The target is a chemotaxis phosphatase CheX-like protein from Pseudonocardiaceae.

Target sequence: MTEALPVPKQVRDVLSDLFNKDVTVNIADVPSADDVSAVAVYTRDPGMTLHGVIGFDLQLAANAAAAMGLVPPGGAEACVEDGELSGLLTDILKEVCNILTVLFTRDGGPHVKFNALYTPAAAITGDIRPHLAALGNRLDLKVDIAGGYKGGMLSVVATP

Starting minibinder: SPYEVWEEALKFLRENVDVDLLYLYWKFFRKSVQAYMENKNDPEEADKKVKEIEEEVVKEILEKGNESEEKAREILKEAKKFAKEFFRELLKQ

The predicted pose of the binder on its target:
């Protein structure tokens, strides 16, 4: 049992609440490093210690941001075709990531904060990639969003 | 624009609630906007549905955190103002 990780139902419910759309999640394999296009970094006190990361493929990053911000699905499609998020969808995704801090918190646990979002894939620094690739303490999900939006891959990875 | 109201609403909530509760206050904002949109021709029904959402979310907030009911309702009152404003901006489009 990993106390720092959410269960799939929690991820589903938080995302559904954020988007006000039905969301389904399914356990998936660890994604290829090439498929991760955005990484949110979470820290805890003291010293802004790395607590965990949340990784998104491009399709989920764009569609989650669009659903959160009431941008039509076509806006997400355009970002996927371009190969990177627009400035607007990047800003909205940062707000999604801030709210997703709840996935790392529990009574009696450390105070966790959203630190930064790294996107596009080339911006993901070498000190973060090993945490995204870490095995063992992770939850990898295929996420589907209703309402004409497309889903994608979500990874929640906590440090030991 | 609707996005400007959206951004202002989220900034208000970030500044006034613990991050662990933020998603519940945001849930209220989003569900309220939906209720206004679904009942745009029936303001009394919209208000009734928003009140129902408020009671549900208050219960969830009190169960999860150590927020007082009075403070939660005060914040939700402001979130409701943002939801009405967002709804009005959506209608202009």
């Amino acid at each position: 049992m990993t106390e720092a990780l959410p269960v799939p139902k929690q991820v589903r419910d938080v995302l559904s609440d954020l988007f006000n759309k039905d969301v389904t999640v399914n356990i998936a394999d660890v994604p290829s490093a090439d498929d991760v296009s955005a990484v949110a970094v979470y820290t805890r006190d003291p010293g802004m210690t790395l607590h965990g990361v949340i990784g998104f493929d491009l399709q989920l990053a764009a569609n989650a941001a669009a659903a959160m911000g009431l941008v039509p699905p076509g806006g997400a499609e355009a970002c996927v075709e371009d190969g990177e998020l627009s400035g607007l969808l990047t800003d909205i995704l940062k707000e999604v990531c801030n709210i997703l801090t709840v996935l790392f918190t529990r009574d009696g646990g450390p105070h966790v904060k959203f630190n930064a979002l790294y996107t596009p894939a080339a911006a993901i620094t070498g000190d973060i990639r090993p945490h995204l690739a870490a095995l063992g303490n992770r939850l990898d999900l295929k996420v589907d969003i209703a309402g004409g939006y497309k889903g994608g891959m979500l990874s929640v990875v906590a440090t030991p | 624009s609707p996005y400007e109201v959206w951004e202002e609403a989220l900034k208000f909530l970030r500044e006034n609630v613990d991050v662990d509760l933020l998603y519940l206050y945001w849930k209220f904002f989003r569900k309220s906007v939906q209720a206004y949109m679904e009942n745009k021709n029936d303001p009394e029904e919209a208000d009734k549905k928003v009140k129902e959402i408020e009671e549900e979310v208050v219960k969830e907030i009190l169960e999860k955190g150590n927020e007082s009911e009075e403070k939660a309702r005060e914040i939700l009152k402001e979130a409701k103002k943002f939801a009405k404003e967002f709804f009005r901006e959506l209608l202009k489009q």

All structures and binding effects here are computed rather than measured, and may be mistaken.

In the first step, incorporating Y23N into the binder is predicted to reduce affinity sharply. Y23, on helix 2, rests against target V14 and V102, and with asparagine there the binder has no reliable placement. A small polar side chain probably cannot cover this hydrophobic patch. The starting design remains the current lead.

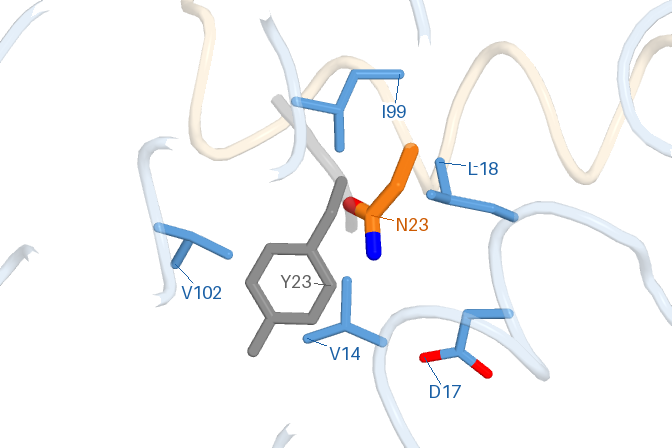
Y23N near target V14, I99 and V102, with the old side chain gray, the new one orange and target residues blue. In every panel, a dashed line is a polar contact in that particular model; the text counts only contacts that most of the models share.

Should the binder carry W26Y, its predicted affinity rises. On helix 2, tryptophan lies against target L18, M68 and I99. Tyrosine keeps L18 and M68, gives up I99 and hydrogen-bonds to the M68 backbone, while binder R14 gains packing against target E95. The smaller ring may fit better, though the share owed to the hydrogen bond is unclear. This variant becomes the current lead.

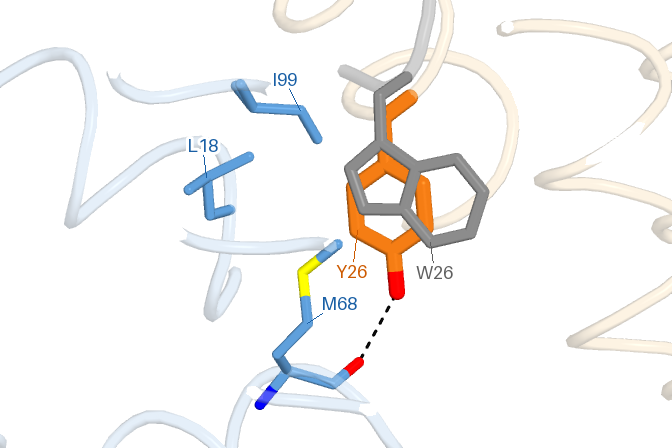
W26Y beside target L18, M68 and I99.

Within the binder, the V19N mutation decreases modelled affinity. This helix 2 valine sits against target N98 and T101. Asparagine trades that packing for a hydrogen bond to N98, and binder R14 loses its packing on target E95. The new bond apparently does not repay the lost surface contact, so V19 stays.

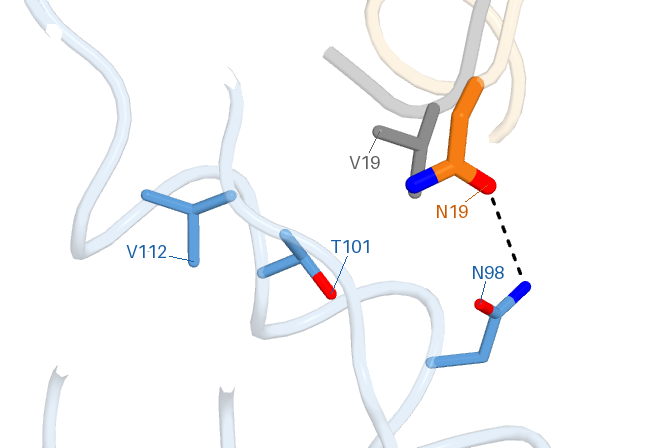
V19N with target N98, T101 and V112.

Predicted binding after Y3I/W6R/R14D deteriorates badly. On helix 1 of the current lead, Y3 meets target L88 and I92, W6 covers target M68, G69, I92 and E95, and R14 forms a salt bridge with that glutamate. The variant yields no dependable complex and is dropped. Losing the aromatic rings or facing E95 with an acid could each hurt, but this step cannot separate them.

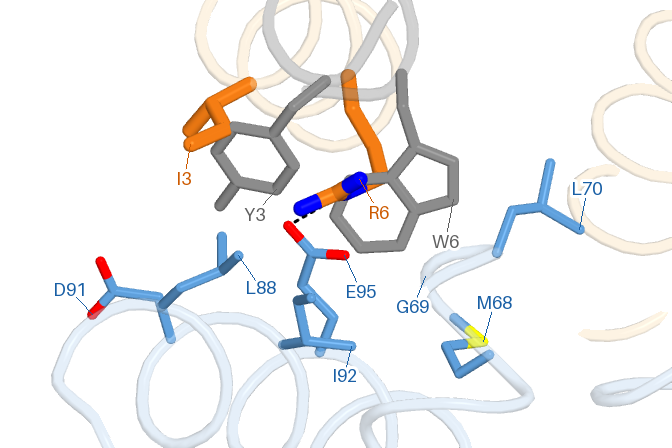
W6R and Y3I near target M68, G69, L88, I92 and E95.

In the R30L variant, computed recognition of the target is about the same. R30, on helix 2, hydrogen-bonds to the backbone of target L18, F19, A67 and M68 and lies along F19, N20 and L70. Leucine keeps only the packing, while binder K31 and Q34 settle against target N20. The arginine's bonds thus seem dispensable, or offset by the new contacts. The current lead keeps R30.

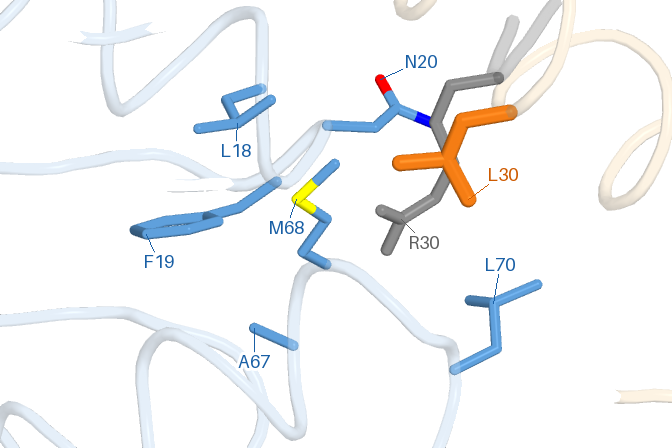
R30L among target L18, F19, N20, A67, M68 and L70.

Incorporating K27E is expected to cut affinity severely. K27, on helix 2, leans on target D17 and forms a salt bridge with it. Glutamate puts like charges together, a plausible reason why no convincing bound arrangement emerges. The lysine is retained.

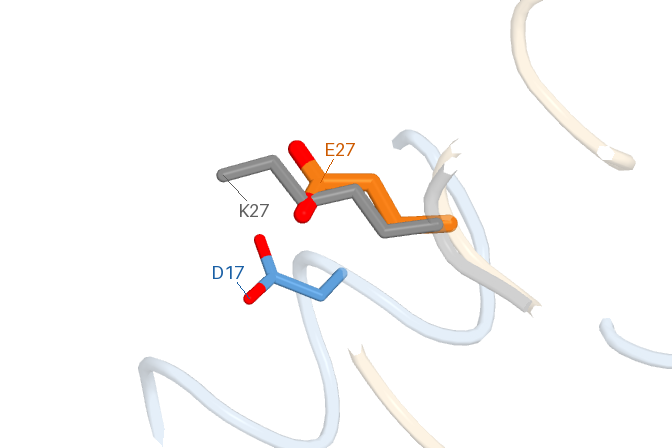
K27E and target D17.

Should the binder carry L10I/K64D/F86Y, its modelled affinity falls steeply. Beforehand, L10 on helix 1 contacts target E95, K64 on helix 3 grazes target V102, and F86 on helix 4 rests on target L70. The variant cannot be placed with confidence, so the contacts do not show whether altered branching, reversed charge or the added hydroxyl is responsible. None is kept.

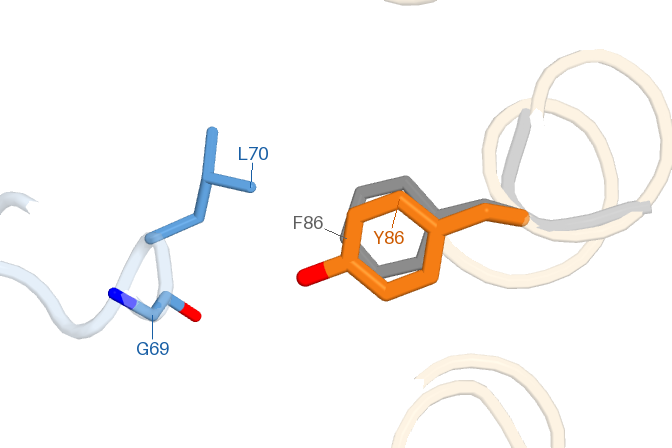
F86Y near target G69 and L70, with the variant overlaid on the earlier design's pose.

Within the binder, Y3E/L10Y/R14H greatly decreases predicted affinity. These helix 1 mutations remove the ring that covers target L88 and I92, add bulk beside target E95, and replace that glutamate's salt-bridge partner with a shorter, mostly neutral histidine. Any of these could explain why the binder no longer docks reliably. The current lead stands.

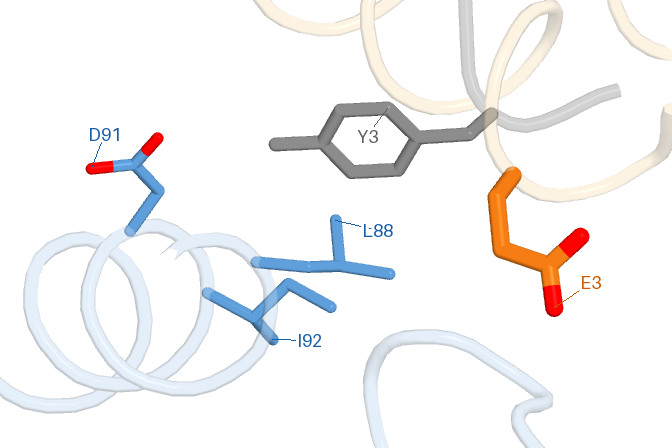
Y3E with target L88, D91 and I92.

Computed binding after D47E remains comparable. Neither acid makes a lasting contact with the target from this helix 3 position, and the charge is conserved, so little change is to be expected. The mutation is not carried forward.

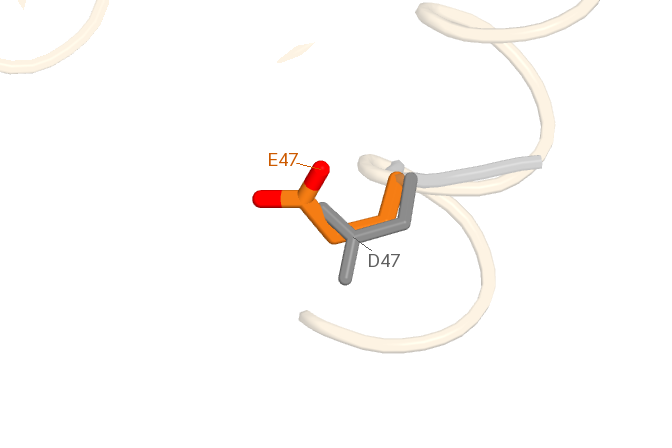
D47E, with no target residue near enough to draw.

In the L10V/L22V/K27M variant, predicted recognition of the target is much poorer. In the current lead, L10 rests on target E95, L22 on target I99, and K27 pairs with target D17. The valines have less reach than the leucines, and methionine cannot form a salt bridge. The variant finds no settled position on the target, and the cost cannot be assigned to any one mutation. All three are left behind.

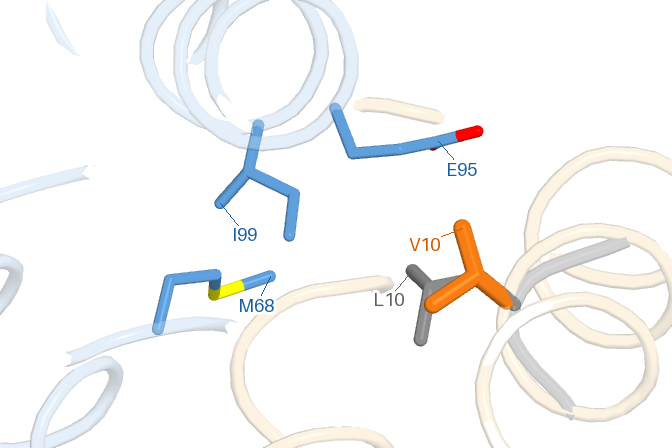
L10V near target M68, E95 and I99, with the variant overlaid on the earlier design's pose.

Incorporating R30F is predicted to reduce affinity drastically. Arginine's backbone bonds and its packing around target F19, N20 and L70 give way to an uncertain placement. Since leucine is tolerated without those bonds, the likelier problem is a broad, rigid ring that does not fit the site. R30 stays.

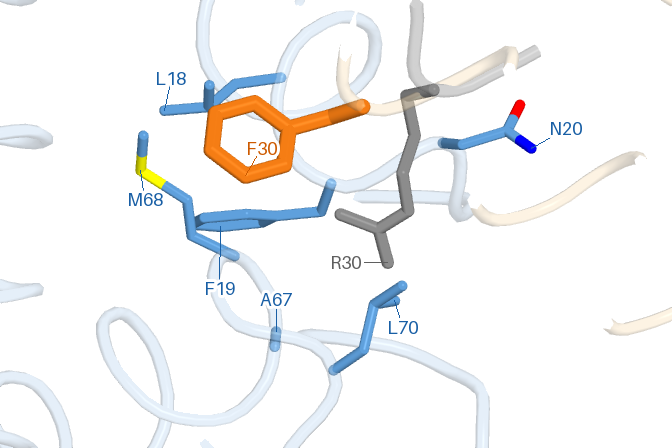
R30F among target L18, F19, N20, A67, M68 and L70.

Should the binder carry Q34V, its expected affinity falls. At this helix 2 position, glutamine and valine both only brush target N20, so the contacts do not explain the loss. Valine's weaker preference for helices may contribute. The mutation is set aside.

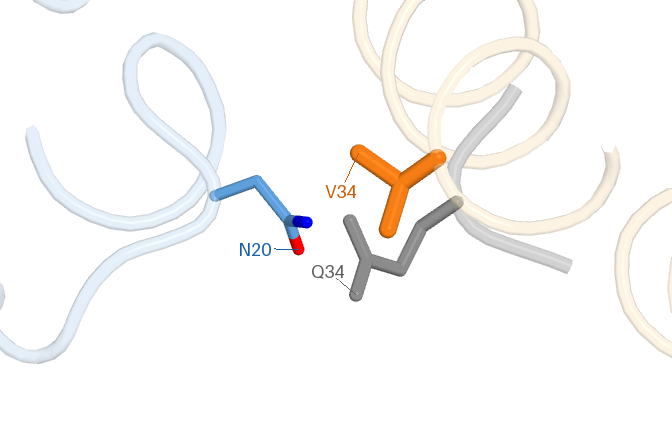
Q34V beside target N20.

Within the binder, the Y26V mutation strongly decreases computed affinity. Valine still reaches target L18 but loses tyrosine's packing and backbone bond at target M68. Helix 1 is affected too: binder W6 comes off target I92 and E95, and binder R14 loses its packing on E95. A ring at position 26 seems to help seat both helices, and Y26 is kept.

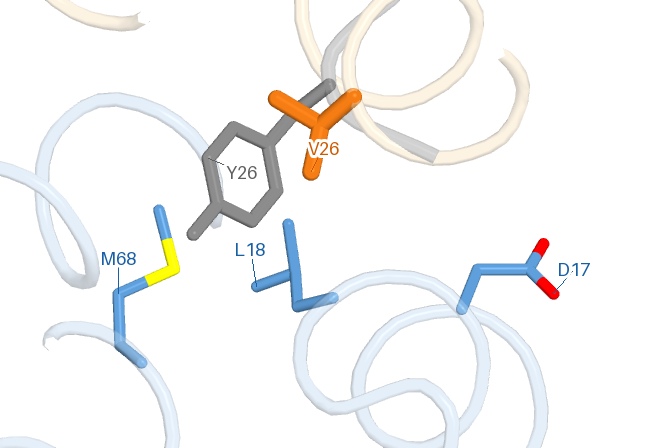
Y26V with target D17, L18 and M68.

Modelled binding after R14L/Y26V/K27R deteriorates severely. The combination removes the charge paired with target E95 and the ring against target L18 and M68, while keeping a positive charge for target D17. No trustworthy complex results. Y26V is already very costly alone, so little can be inferred about its companions, and all are discarded.

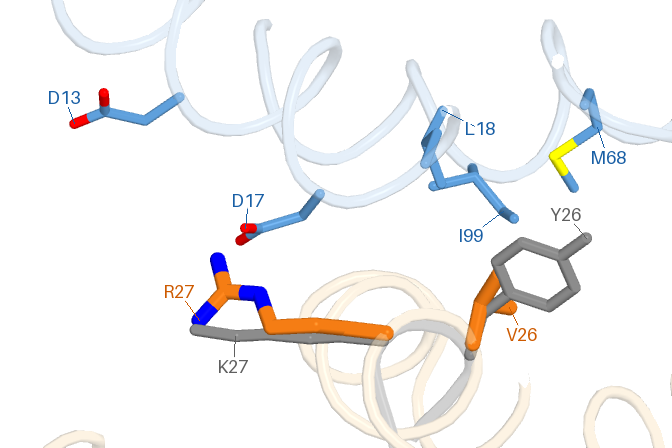
Y26V and K27R near target D13, D17, L18 and M68, with the variant overlaid on the earlier design's pose.

In the N66K variant, predicted recognition of the target is better. The asparagine sits in a binder loop with no persistent target contact, whereas the longer lysine just reaches target T105. So faint a touch hardly explains the gain, although extra positive charge may suit this acidic target. N66K joins W26Y in the current lead.

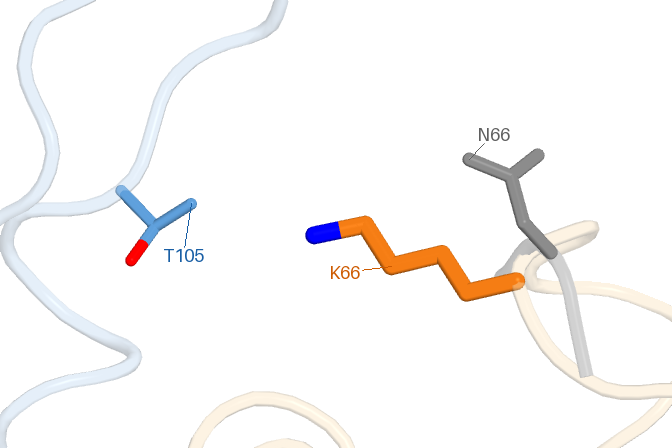
N66K and target T105.

Incorporating E7F/D20S/R30Q is predicted to boost affinity greatly. On helix 1, E7 has no steady partner, but phenylalanine spreads over target L88, D91, I92 and E95. On helix 2, serine gives up D20's hydrogen bond to target T105 and only skims V102 and T105, where the aspartate packs. Q30 hydrogen-bonds to the target backbone at L18, A67 and M68 as arginine does, and at N20 instead of F19, while still lying against F19 and L70.

Elsewhere, binder Y3 gains a bond to the backbone of target G69 and contact with target V71, and binder V33 takes over from binder F86 against target L70. The surface buried by F7 is a plausible source of the gain, but none of these mutations is tested alone. All three enter the current lead.

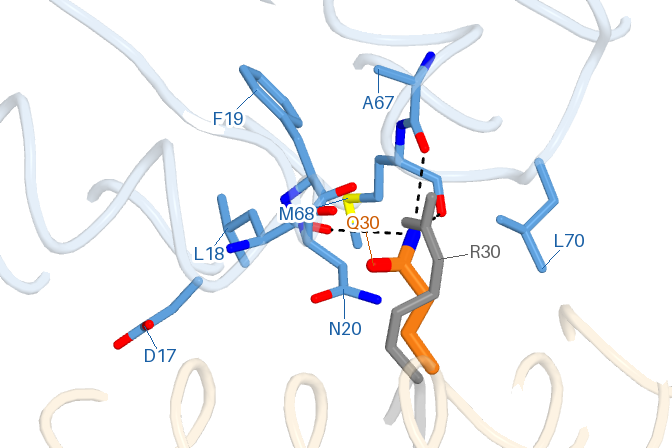
R30Q among target L18, F19, N20, A67, M68 and L70.

Should the binder carry Y26F, its computed affinity holds about steady. In the current lead, Y26 lies against target L18, M68 and, by now, I99, and hydrogen-bonds to the M68 backbone. Phenylalanine keeps the packing and loses only the bond, which suggests that the ring matters more than its hydroxyl. Y26 remains in place.

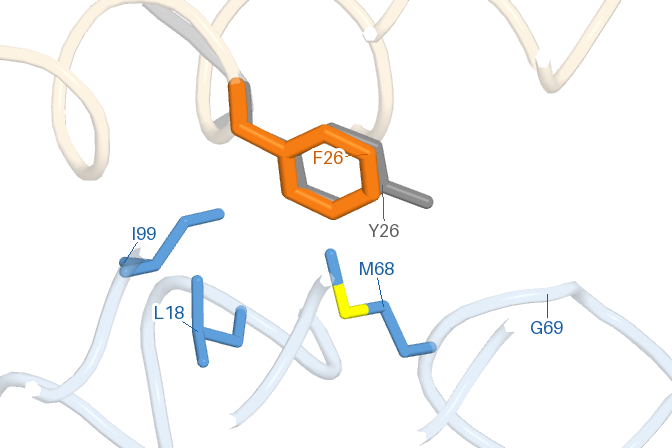
Y26F beside target L18, M68, G69 and I99.

The best design overall carries E7F/D20S/W26Y/R30Q/N66K. It is predicted to bind far better than the starting minibinder, with a confidently modelled interface.

Final sequence: SPYEVWFEALKFLRENVDVSLLYLYYKFFQKSVQAYMENKNDPEEADKKVKEIEEEVVKEILEKGKESEEKAREILKEAKKFAKEFFRELLKQ

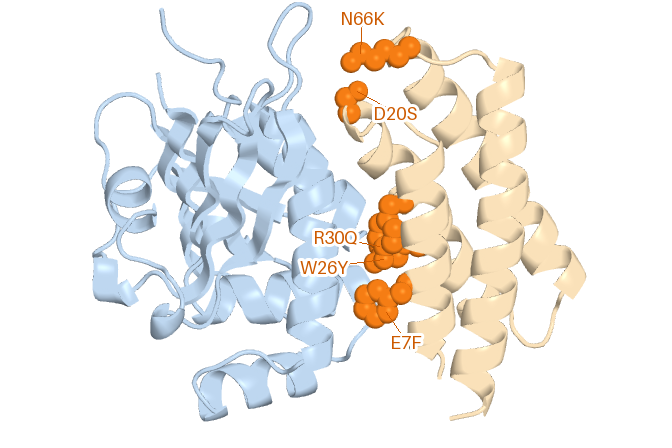
The whole final complex, with the target pale blue, the binder pale orange and the side chains that differ from the start as orange spheres.

The predictions favor a binder that covers this target's hydrophobic surface with aromatic rings from helices 1 and 2. Binder Y3, W6 and F7 gather around target I92, though they are only ever changed alongside other residues. Single mutations give firmer support for Y23 over target V14 and V102, and for tyrosine or phenylalanine at position 26 against target L18 and M68, where tryptophan does less well. Aliphatic L10, V19 and L22 fill out the binder's face. Positive side chains at binder positions 14 and 27 pair with target E95 and D17, with the clearer evidence at 27. Position 30 accepts arginine or leucine, and in the best design holds a glutamine bonded to the target backbone.

The predictions disfavor shrinking the rings at binder positions 23 and 26 to small side chains, placing an acid opposite target D17, putting phenylalanine at position 30 or valine at 34, and trading the packing of V19 for a hydrogen bond. Across these steps, well-fitted packing and complementary charge appear to count for more than any single hydrogen bond.